# Reading a binder interface: helices against a carboxypeptidase regulatory-like domain

The target is a carboxypeptidase regulatory-like domain-containing protein from Chitinophagales; the chain shown may be one domain of it. The binder is a minibinder of 76 residues.

Target sequence: MKRNLIPFALIVFLFSSMSACENGPGEGGTSTIKGKIFIQNYNGSGNLVSEYYAPEERVYIIYGDADFYGNDTRTSYDGTYEFQYLRKGSYTVFAYSDCDTCASGTEAIKAMTEITDNHSTVELPDIILKR

Starting binder sequence: SVQALLNADIGERKEIVQEFLAEGPTAEQLAQLPTADLEHLEHILLGYMFIYPDDEAAIEQVRLIKAELKRRREAQ

Backbone model:
Amino acid sequence: MKRNLIPFALIVFLFSSMSACENGPGEGGTSTIKGKIFIQNYNGSGNLVSEYYAPEERVYIIYGDADFYGNDTRTSYDGTYEFQYLRKGSYTVFAYSDCDTCASGTEAIKAMTEITDNHSTVELPDIILKR
Amino acid sequence: SVQALLNADIGERKEIVQEFLAEGPTAEQLAQLPTADLEHLEHILLGYMFIYPDDEAAIEQVRLIKAELKRRREAQ
């Protein structure tokens, strides 16, 4: 009966495989996604009456291909939002704009990006919302 | 339930939203909530609707909440 060689090789292989599965988009990294929310307000006649970078606007993030959003935040005084401590991978950021022709009265405006480096900051273009 | 959704951690929200939508609160029931709770419910439902944009129950709840919030603003 040959008793001693198979267990050690199997254990090492399984341990190595488990370590490889810990990468992917999400929290637990060192990178940041940031951007700004710009609001355009229209009156009932459809004319632009004001526009500004807006504080206290909700912004959502989806980690990769997840089937629900992973986090949300509010913009600061100058309209900036940040999602910090992110791992490398793909991300979708979105916020809601008014939409009179949409069933809910609103539509999502999204920006997609990829973090390719640790300790990096990815700045997205302004998200422009109609109000 | 409304309170279950308002108190849910992010990891629980998907399933609790689906239960909330199955209950289907009426406009009268929503009108009993504080403005801050309506705004919080709307926020969570909008996050859900990005993933499930054709969920008719979610669309209806967002419409009802927006209508109530609008009614409150116009009453001021």
């Amino acid at each position: 009966m040959k008793r001693n060689l198979i267990p050690f090789a199997l254990i090492v292989f399984l341990f190595s495989s488990m370590s490889a599965c810990e990468n992917g988009p999400g929290e637990g990294g060192t990178s940041t996604i940031k951007g700004k929310i710009f609001i355009q307000n229209y009156n009932g006649s459809g004319n632009l009456v004001s526009e500004y970078y807006a504080p206290e606007e909700r912004v959502y993030i989806i980690y990769g291909d997840a089937d629900f959003y992973g986090n949300d935040t509010r913009t600061s005084y100058d309209g900036t939002y940040e999602f910090q401590y992110l791992r490398k991978g793909s991300y979708t950021v979105f916020a809601y704009s008014d939409c009179d022709t949409c069933a809910s009265g609103t539509e999502a405006i999204k920006a997609m990006t990829e973090i390719t480096d640790n300790h990096s900051t990815v700045e997205l273009p302004d998200i422009i919302l109609k109000r | 339930s409304v309170q279950a959704l308002l108190n849910a951690d992010i990891g629980e929200r998907k399933e609790i939203v689906q239960e909330f939508l199955a209950e289907g609160p009426t406009a009268e029931q929503l009108a009993q909530l504080p403005t801050a709770d309506l705004e919080h419910l709307e926020h969570i439902l909008l996050g859900y609707m990005f993933i499930y944009p054709d969920d008719e129950a979610a669309i209806e709840q967002v419409r009802l909440i927006k209508a109530e919030l609008k009614r409150r603003r116009e009453a001021q």

The structures here are computed, and so is every effect on binding: each is a model's reasonable guess, not a measurement.

## The target site

The site is a strand surface edged by loops. Its strands supply target R58, Y60, I62, G70, N71, D72, F94, Y96, D98, T106, A108 and K110; its loops supply target A66 to Y69 and A103 to G105. Greasy and aromatic side chains thus sit beside both acidic and basic ones. The starting binder meets this surface with helices 2, 4 and 5, and it is the first current lead. Each variant below is compared with the current lead at that point.

## Helix 4 and the loop after it

Q: Report the expected binding outcome of Y52→K, in the loop after helix 4, relative to the current lead.

A: Likely comparable, so the lead stays as it is. In the lead, binder Y52 hydrogen-bonds through its side chain to the backbone of target D67. K52 makes no steady contact with the target. The inference is that this single polar contact adds little to predicted binding.

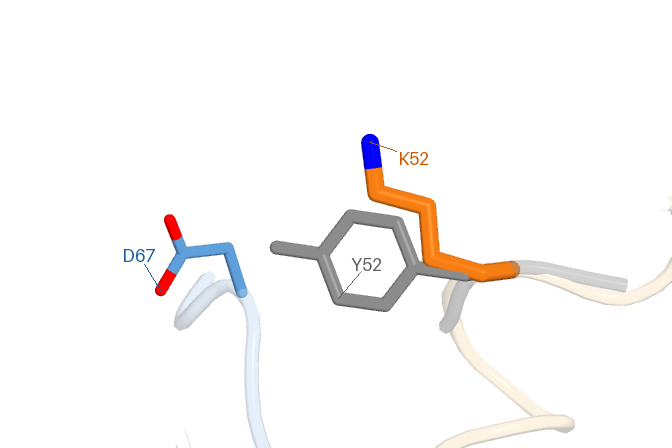
Close-up of Y52→K with target D67; the old side chain is gray, the new one orange and the target blue. Throughout, dashed lines are the polar contacts of just the one model drawn; the text follows the consensus of the predictions, so the two can differ.

Q: Would I44→K/F50→L, both on helix 4, make the binder better?

A: Probably not; it looks far worse, and the lead stays. Binder F50 packs on target I62, T92, F94, A108 and K110, while its backbone hydrogen-bonds to target Y96. Binder I44 only grazes target Y69. With both substitutions, the model no longer places the binder with confidence. Leucine lacks the aromatic ring and lysine brings a charge, so either could contribute; this variant cannot separate them.

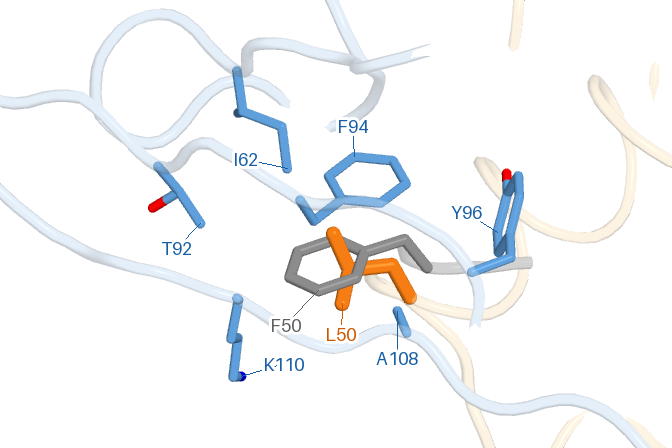
Close-up of F50→L with target I62, T92, F94, Y96, A108 and K110.

## Helices 2, 4 and 5 around the acidic residues

Q: Does the R13→Q/K66→R variant, on helices 2 and 5, outperform the current lead?

A: Yes, it is predicted to outperform, and it becomes the current lead. Q13 gives up the salt bridge of binder R13 with target D72, but still packs on target F68 and hydrogen-bonds to target Y69. At position 66, lysine only packs on target T106; arginine keeps that contact and adds a salt bridge with target D98 and a hydrogen bond to the backbone of target G105. The new charge pairing at D98 is a plausible reason for the gain, though the two substitutions are not tested apart.

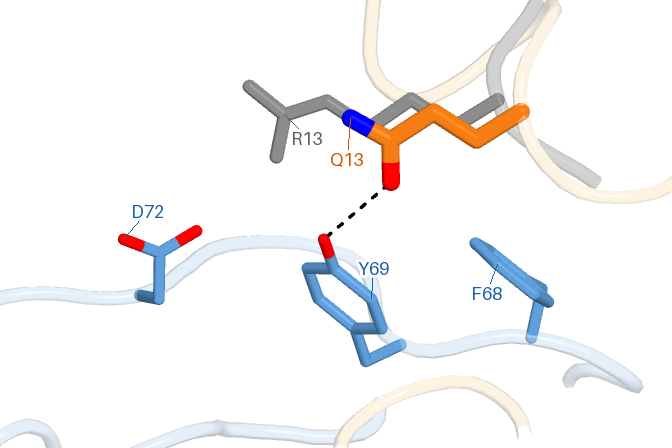
Close-up of R13→Q with target F68, Y69 and D72.

Q: Good or bad for binding: I51→Y, on helix 4?

A: Neither good nor bad, by prediction; the lead stays. Binder I51 packs on target I62, D67 and F68. Y51 keeps all three contacts, and its side chain adds hydrogen bonds to the backbone of target A66, F68 and Y69. Meanwhile, binder M49 loses its packing on target Y96 and S104, and F50 loses T92. Perhaps the gains and losses cancel.

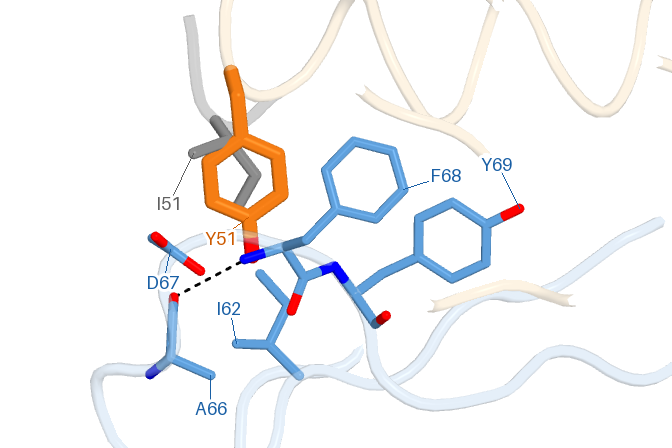
Close-up of I51→Y with target I62, A66, D67, F68 and Y69.

Q: Tag the Q13→R/M49→L variant, on helices 2 and 4, with one of: better, worse, tie.

A: Worse, by prediction, so the lead stays. R13 regains the salt bridge with target D72 and keeps the contacts with target F68 and Y69. L49 has only marginal contact with target Y96 and S104, where binder M49 packs. The restored salt bridge evidently does not rescue the pair, but the contacts do not settle which substitution does the harm.

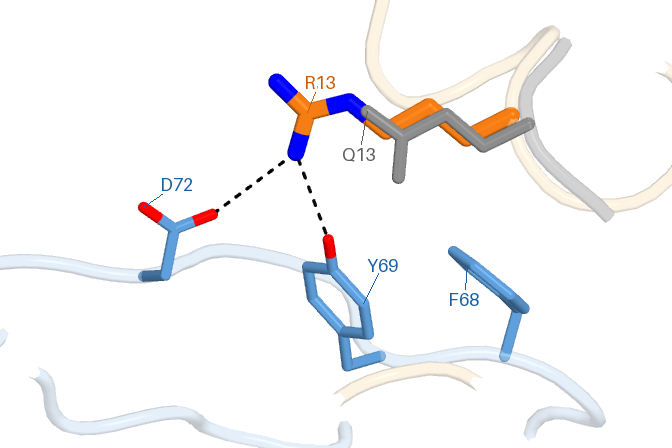
Close-up of Q13→R with target F68, Y69 and D72.

## Positions 14 and 66, facing target D67 and D98

Q: Is K14→M/V62→H, on helices 2 and 5, likely to make the binder stickier toward the target?

A: No, likely much less sticky; the lead stays. Binder K14 forms a salt bridge with target D67 and packs on target F68; M14 keeps only the packing. Binder V62 packs on target S104, while H62 merely grazes S104 and T106. Methionine has no charge to offer D67, a likely part of the loss, but the change at 62 may share in it.

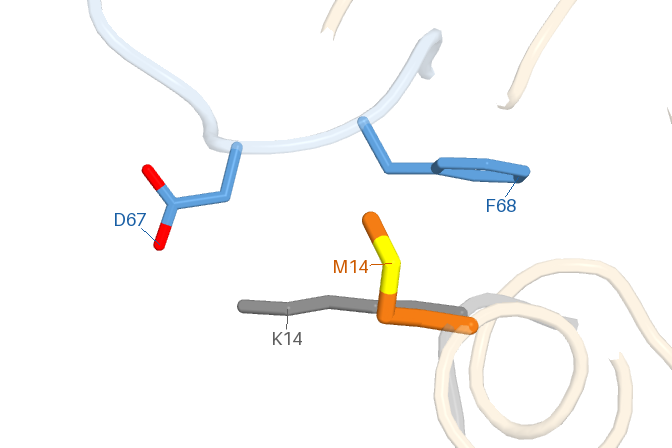
Close-up of K14→M with target D67 and F68.

Q: Report the expected binding outcome of R66→Y, on helix 5, relative to the current lead.

A: Likely strongly impaired; the lead stays. Binder R66 has a salt bridge with target D98, a hydrogen bond to the backbone of target G105 and packing on target T106. Y66 still hydrogen-bonds to D98 and packs on D98, G105 and T106, so contact is not what disappears. The positive charge is, and that is the likely cost beside an acidic residue.

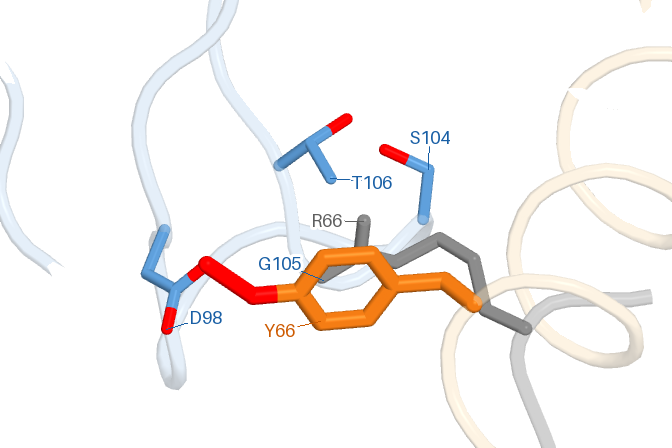
Close-up of R66→Y with target D98, S104, G105 and T106.

Q: Would K14→F, on helix 2, make the binder better?

A: Probably not; it looks worse, and the lead stays. F14 loses both the salt bridge with target D67 and the packing on target F68, and settles on nothing steady. The inference is that a neutral ring cannot replace lysine's charge near D67, even with an aromatic residue close by.

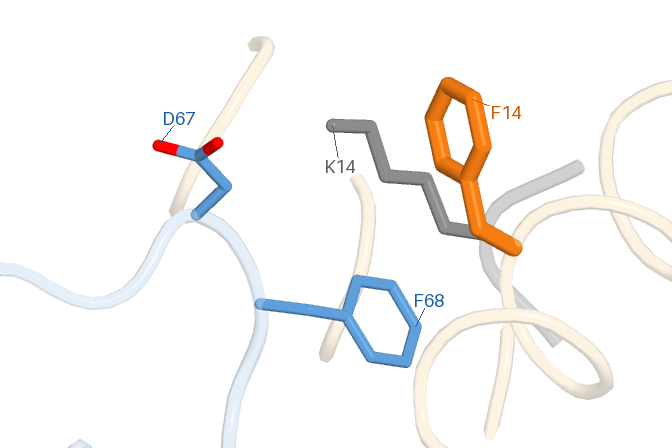
Close-up of K14→F with target D67 and F68.

## Helix 4 from position 42 to position 51

Q: Does the I51→F variant outperform the current lead?

A: Yes, it is predicted to outperform, and it becomes the current lead. F51 keeps the packing of binder I51 on target I62, D67 and F68 and extends it to target Y69. Binder M49 loses its contacts with target Y96 and S104, yet the balance is favorable. A greasy aromatic ring plausibly suits this partly aromatic patch.

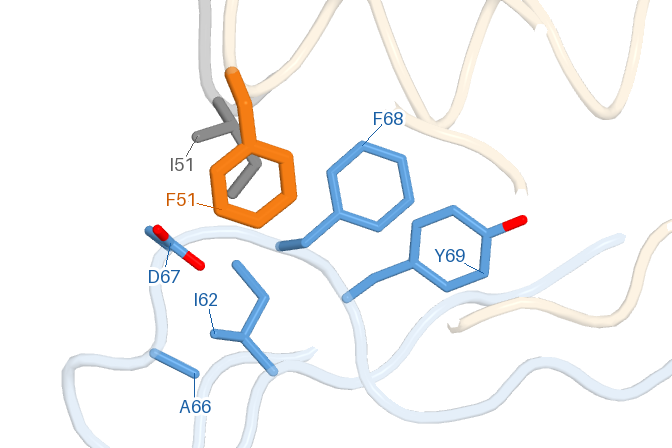
Close-up of I51→F with target I62, A66, D67, F68 and Y69.

Q: Good or bad for binding: E42→K/H43→D?

A: Good, by prediction, and this variant becomes the current lead. Neither E42 nor K42 touches the target steadily. Binder H43 packs on target R58, Y60 and D72 and hydrogen-bonds to Y60 and D72. D43 drops the D72 contacts, keeps its backbone hydrogen bond to Y60 and forms a salt bridge with R58. Pairing opposite charges at R58 may explain the gain, but the substitutions are tested only together.

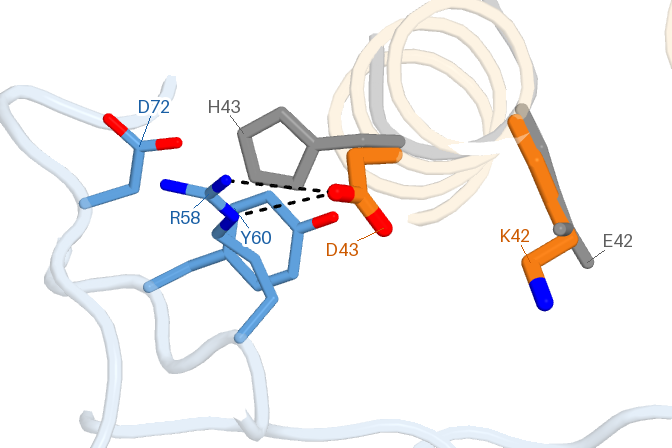
Close-up of H43→D and E42→K with target R58, Y60 and D72.

## Helix 5 on the loop, helix 4 on the strands

Q: Tag the R63→N/R66→Y variant, on helix 5, with one of: better, worse, tie.

A: Worse, by prediction; the lead stays. N63 keeps what binder R63 has: a hydrogen bond to the backbone of target A103 and packing on target S104. Y66 loses every steady contact, including the salt bridge with target D98. The loss of charge at 66 is the likelier cause, though the pair is not separated here.

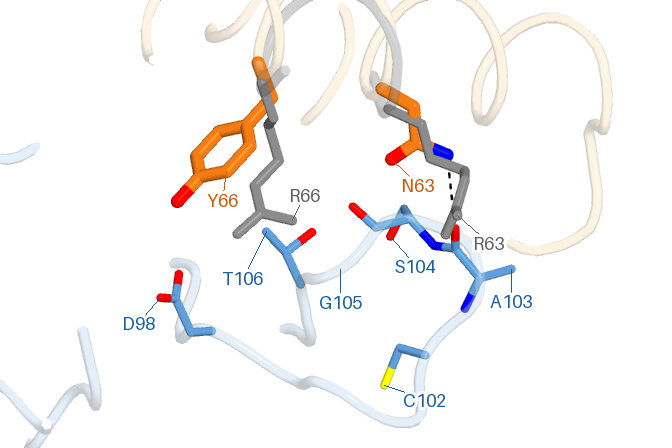
Close-up of R66→Y and R63→N with target D98, C102, A103, S104, G105 and T106.

Q: Is F50→L/I59→D, on helices 4 and 5, likely to make the binder stickier toward the target?

A: No, likely less sticky; the lead stays. L50 still packs on target F94 and K110 and keeps its backbone hydrogen bond to target Y96, but it loses target I62 and A108. D59 packs on target A103 and S104 just as binder I59 does. The smaller, ringless side chain at 50 probably matters, and the new charge at 59 may too.

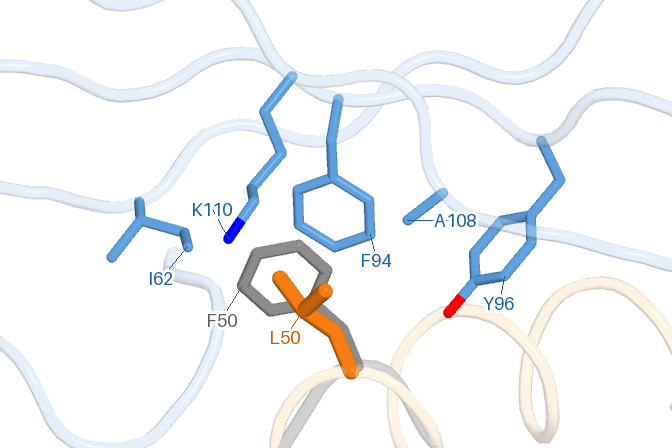
Close-up of F50→L with target I62, F94, Y96, A108 and K110.

Q: Report the expected binding outcome of D43→I/I59→Q, on helices 4 and 5, relative to the current lead.

A: Likely comparable; the lead stays. I43 loses the salt bridge with target R58 but packs on R58 and Y60 and keeps the backbone hydrogen bond to Y60. Q59 holds the same contacts with target A103 and S104 as isoleucine. Greasy packing may make up for the lost charge pairing at 43.

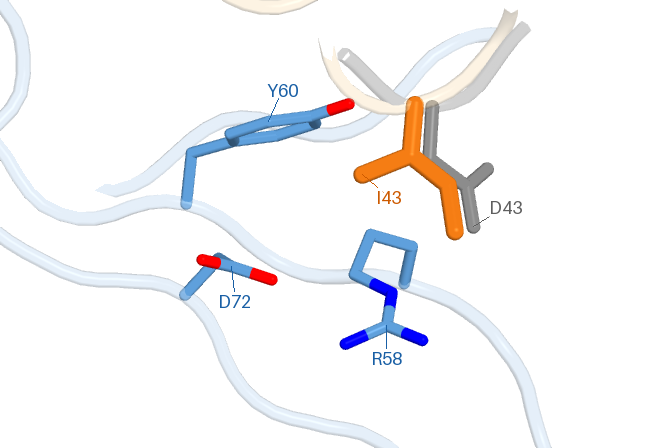
Close-up of D43→I with target R58, Y60 and D72.

## Helices 2, 4 and 5 across the site

Q: Would K14→N/F50→L, on helices 2 and 4, make the binder better?

A: Probably not; it looks far worse, and the lead stays. N14 still packs on target F68 but loses the salt bridge with target D67. L50 packs only on target F94 and loses its backbone hydrogen bond to target Y96. A charge and an aromatic ring go together, so their shares cannot be divided.

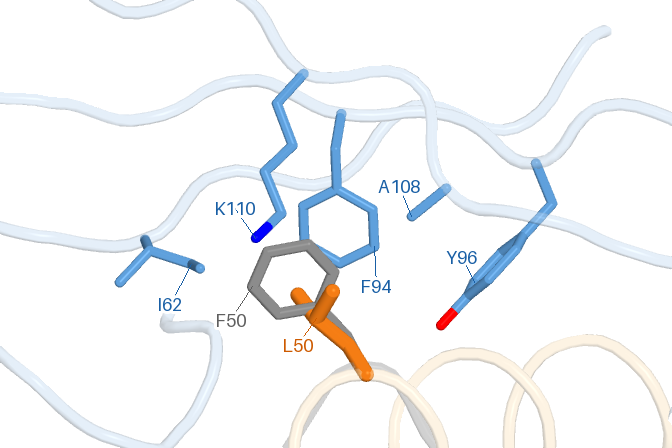
Close-up of F50→L with target I62, F94, Y96, A108 and K110.

Q: Does the I59→R variant, on helix 5, outperform the current lead?

A: No, it is expected to underperform, and the lead stays. R59 still packs on target A103 and S104, but binder V62 and R63 both lose their packing on S104. A bulky charged side chain may fit poorly against this small, uncharged stretch of loop.

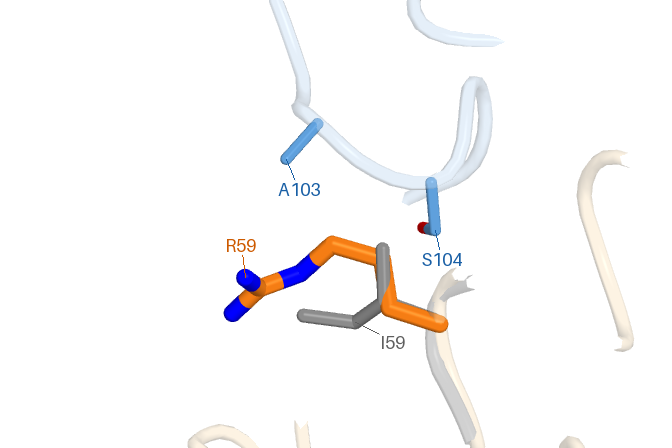
Close-up of I59→R with target A103 and S104.

Q: Good or bad for binding: I10→S/R66→T, on helices 2 and 5?

A: Bad, and by a wide margin, in the prediction; the lead stays. Binder I10 packs on target F68, Y69 and N71; S10 keeps only Y69 and gains a hydrogen bond to target D72. T66 loses all the steady contacts of R66, including the salt bridge with target D98. Less greasy surface and a missing charge both plausibly hurt, in unknown proportion.

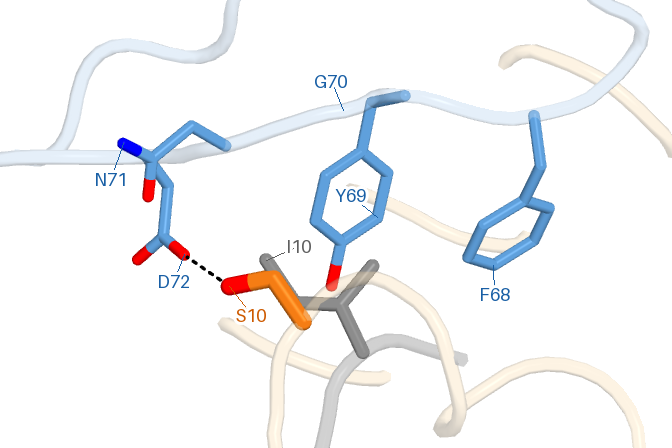
Close-up of I10→S with target F68, Y69, G70, N71 and D72.

## The overall best design

The best design is the lead set by E42→K/H43→D. It also carries R13→Q, K66→R and I51→F, and is predicted to bind far better than the starting binder.

Final binder sequence: SVQALLNADIGEQKEIVQEFLAEGPTAEQLAQLPTADLEHLKDILLGYMFFYPDDEAAIEQVRLIRAELKRRREAQ

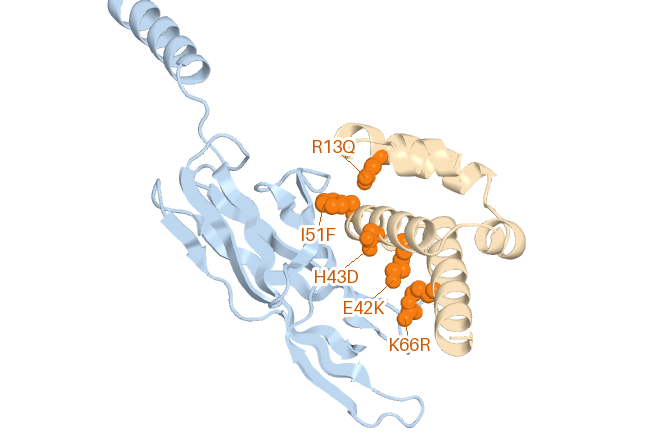
The whole final complex, with the target pale blue, the binder pale orange and the side chains that differ from the start as orange spheres.

## What this target wants from a binder

The predictions favor an aromatic, greasy center on helix 4. Phenylalanine at 50 covers target I62, F94, A108 and K110; every variant with leucine there looks worse, though always alongside another substitution. At 51, phenylalanine is favored over isoleucine, while tyrosine only ties with isoleucine.

Around that center, they favor positive charge facing the target's acids. Lysine at 14 meets D67, and its replacements all look worse, phenylalanine even on its own. Arginine at 66 meets D98; tyrosine alone there looks far worse, even with a hydrogen bond to D98 in place. Yet a salt bridge is no guarantee: arginine at 13 reaches D72 without a visible benefit.

Position 43 is more forgiving. Aspartate suits target R58, but isoleucine, tested with I59→Q, comes out level. Position 59, against target A103 and S104, seems to want an uncharged side chain: arginine alone looks worse, aspartate looks worse in a pair, and glutamine is tolerated in one. A greasy residue at 10 also seems worth keeping, though its only test is shared with the loss of R66.

The things to avoid, then, are shrinking the ring at 50, neutralizing 14 or 66, and placing a charge at 59.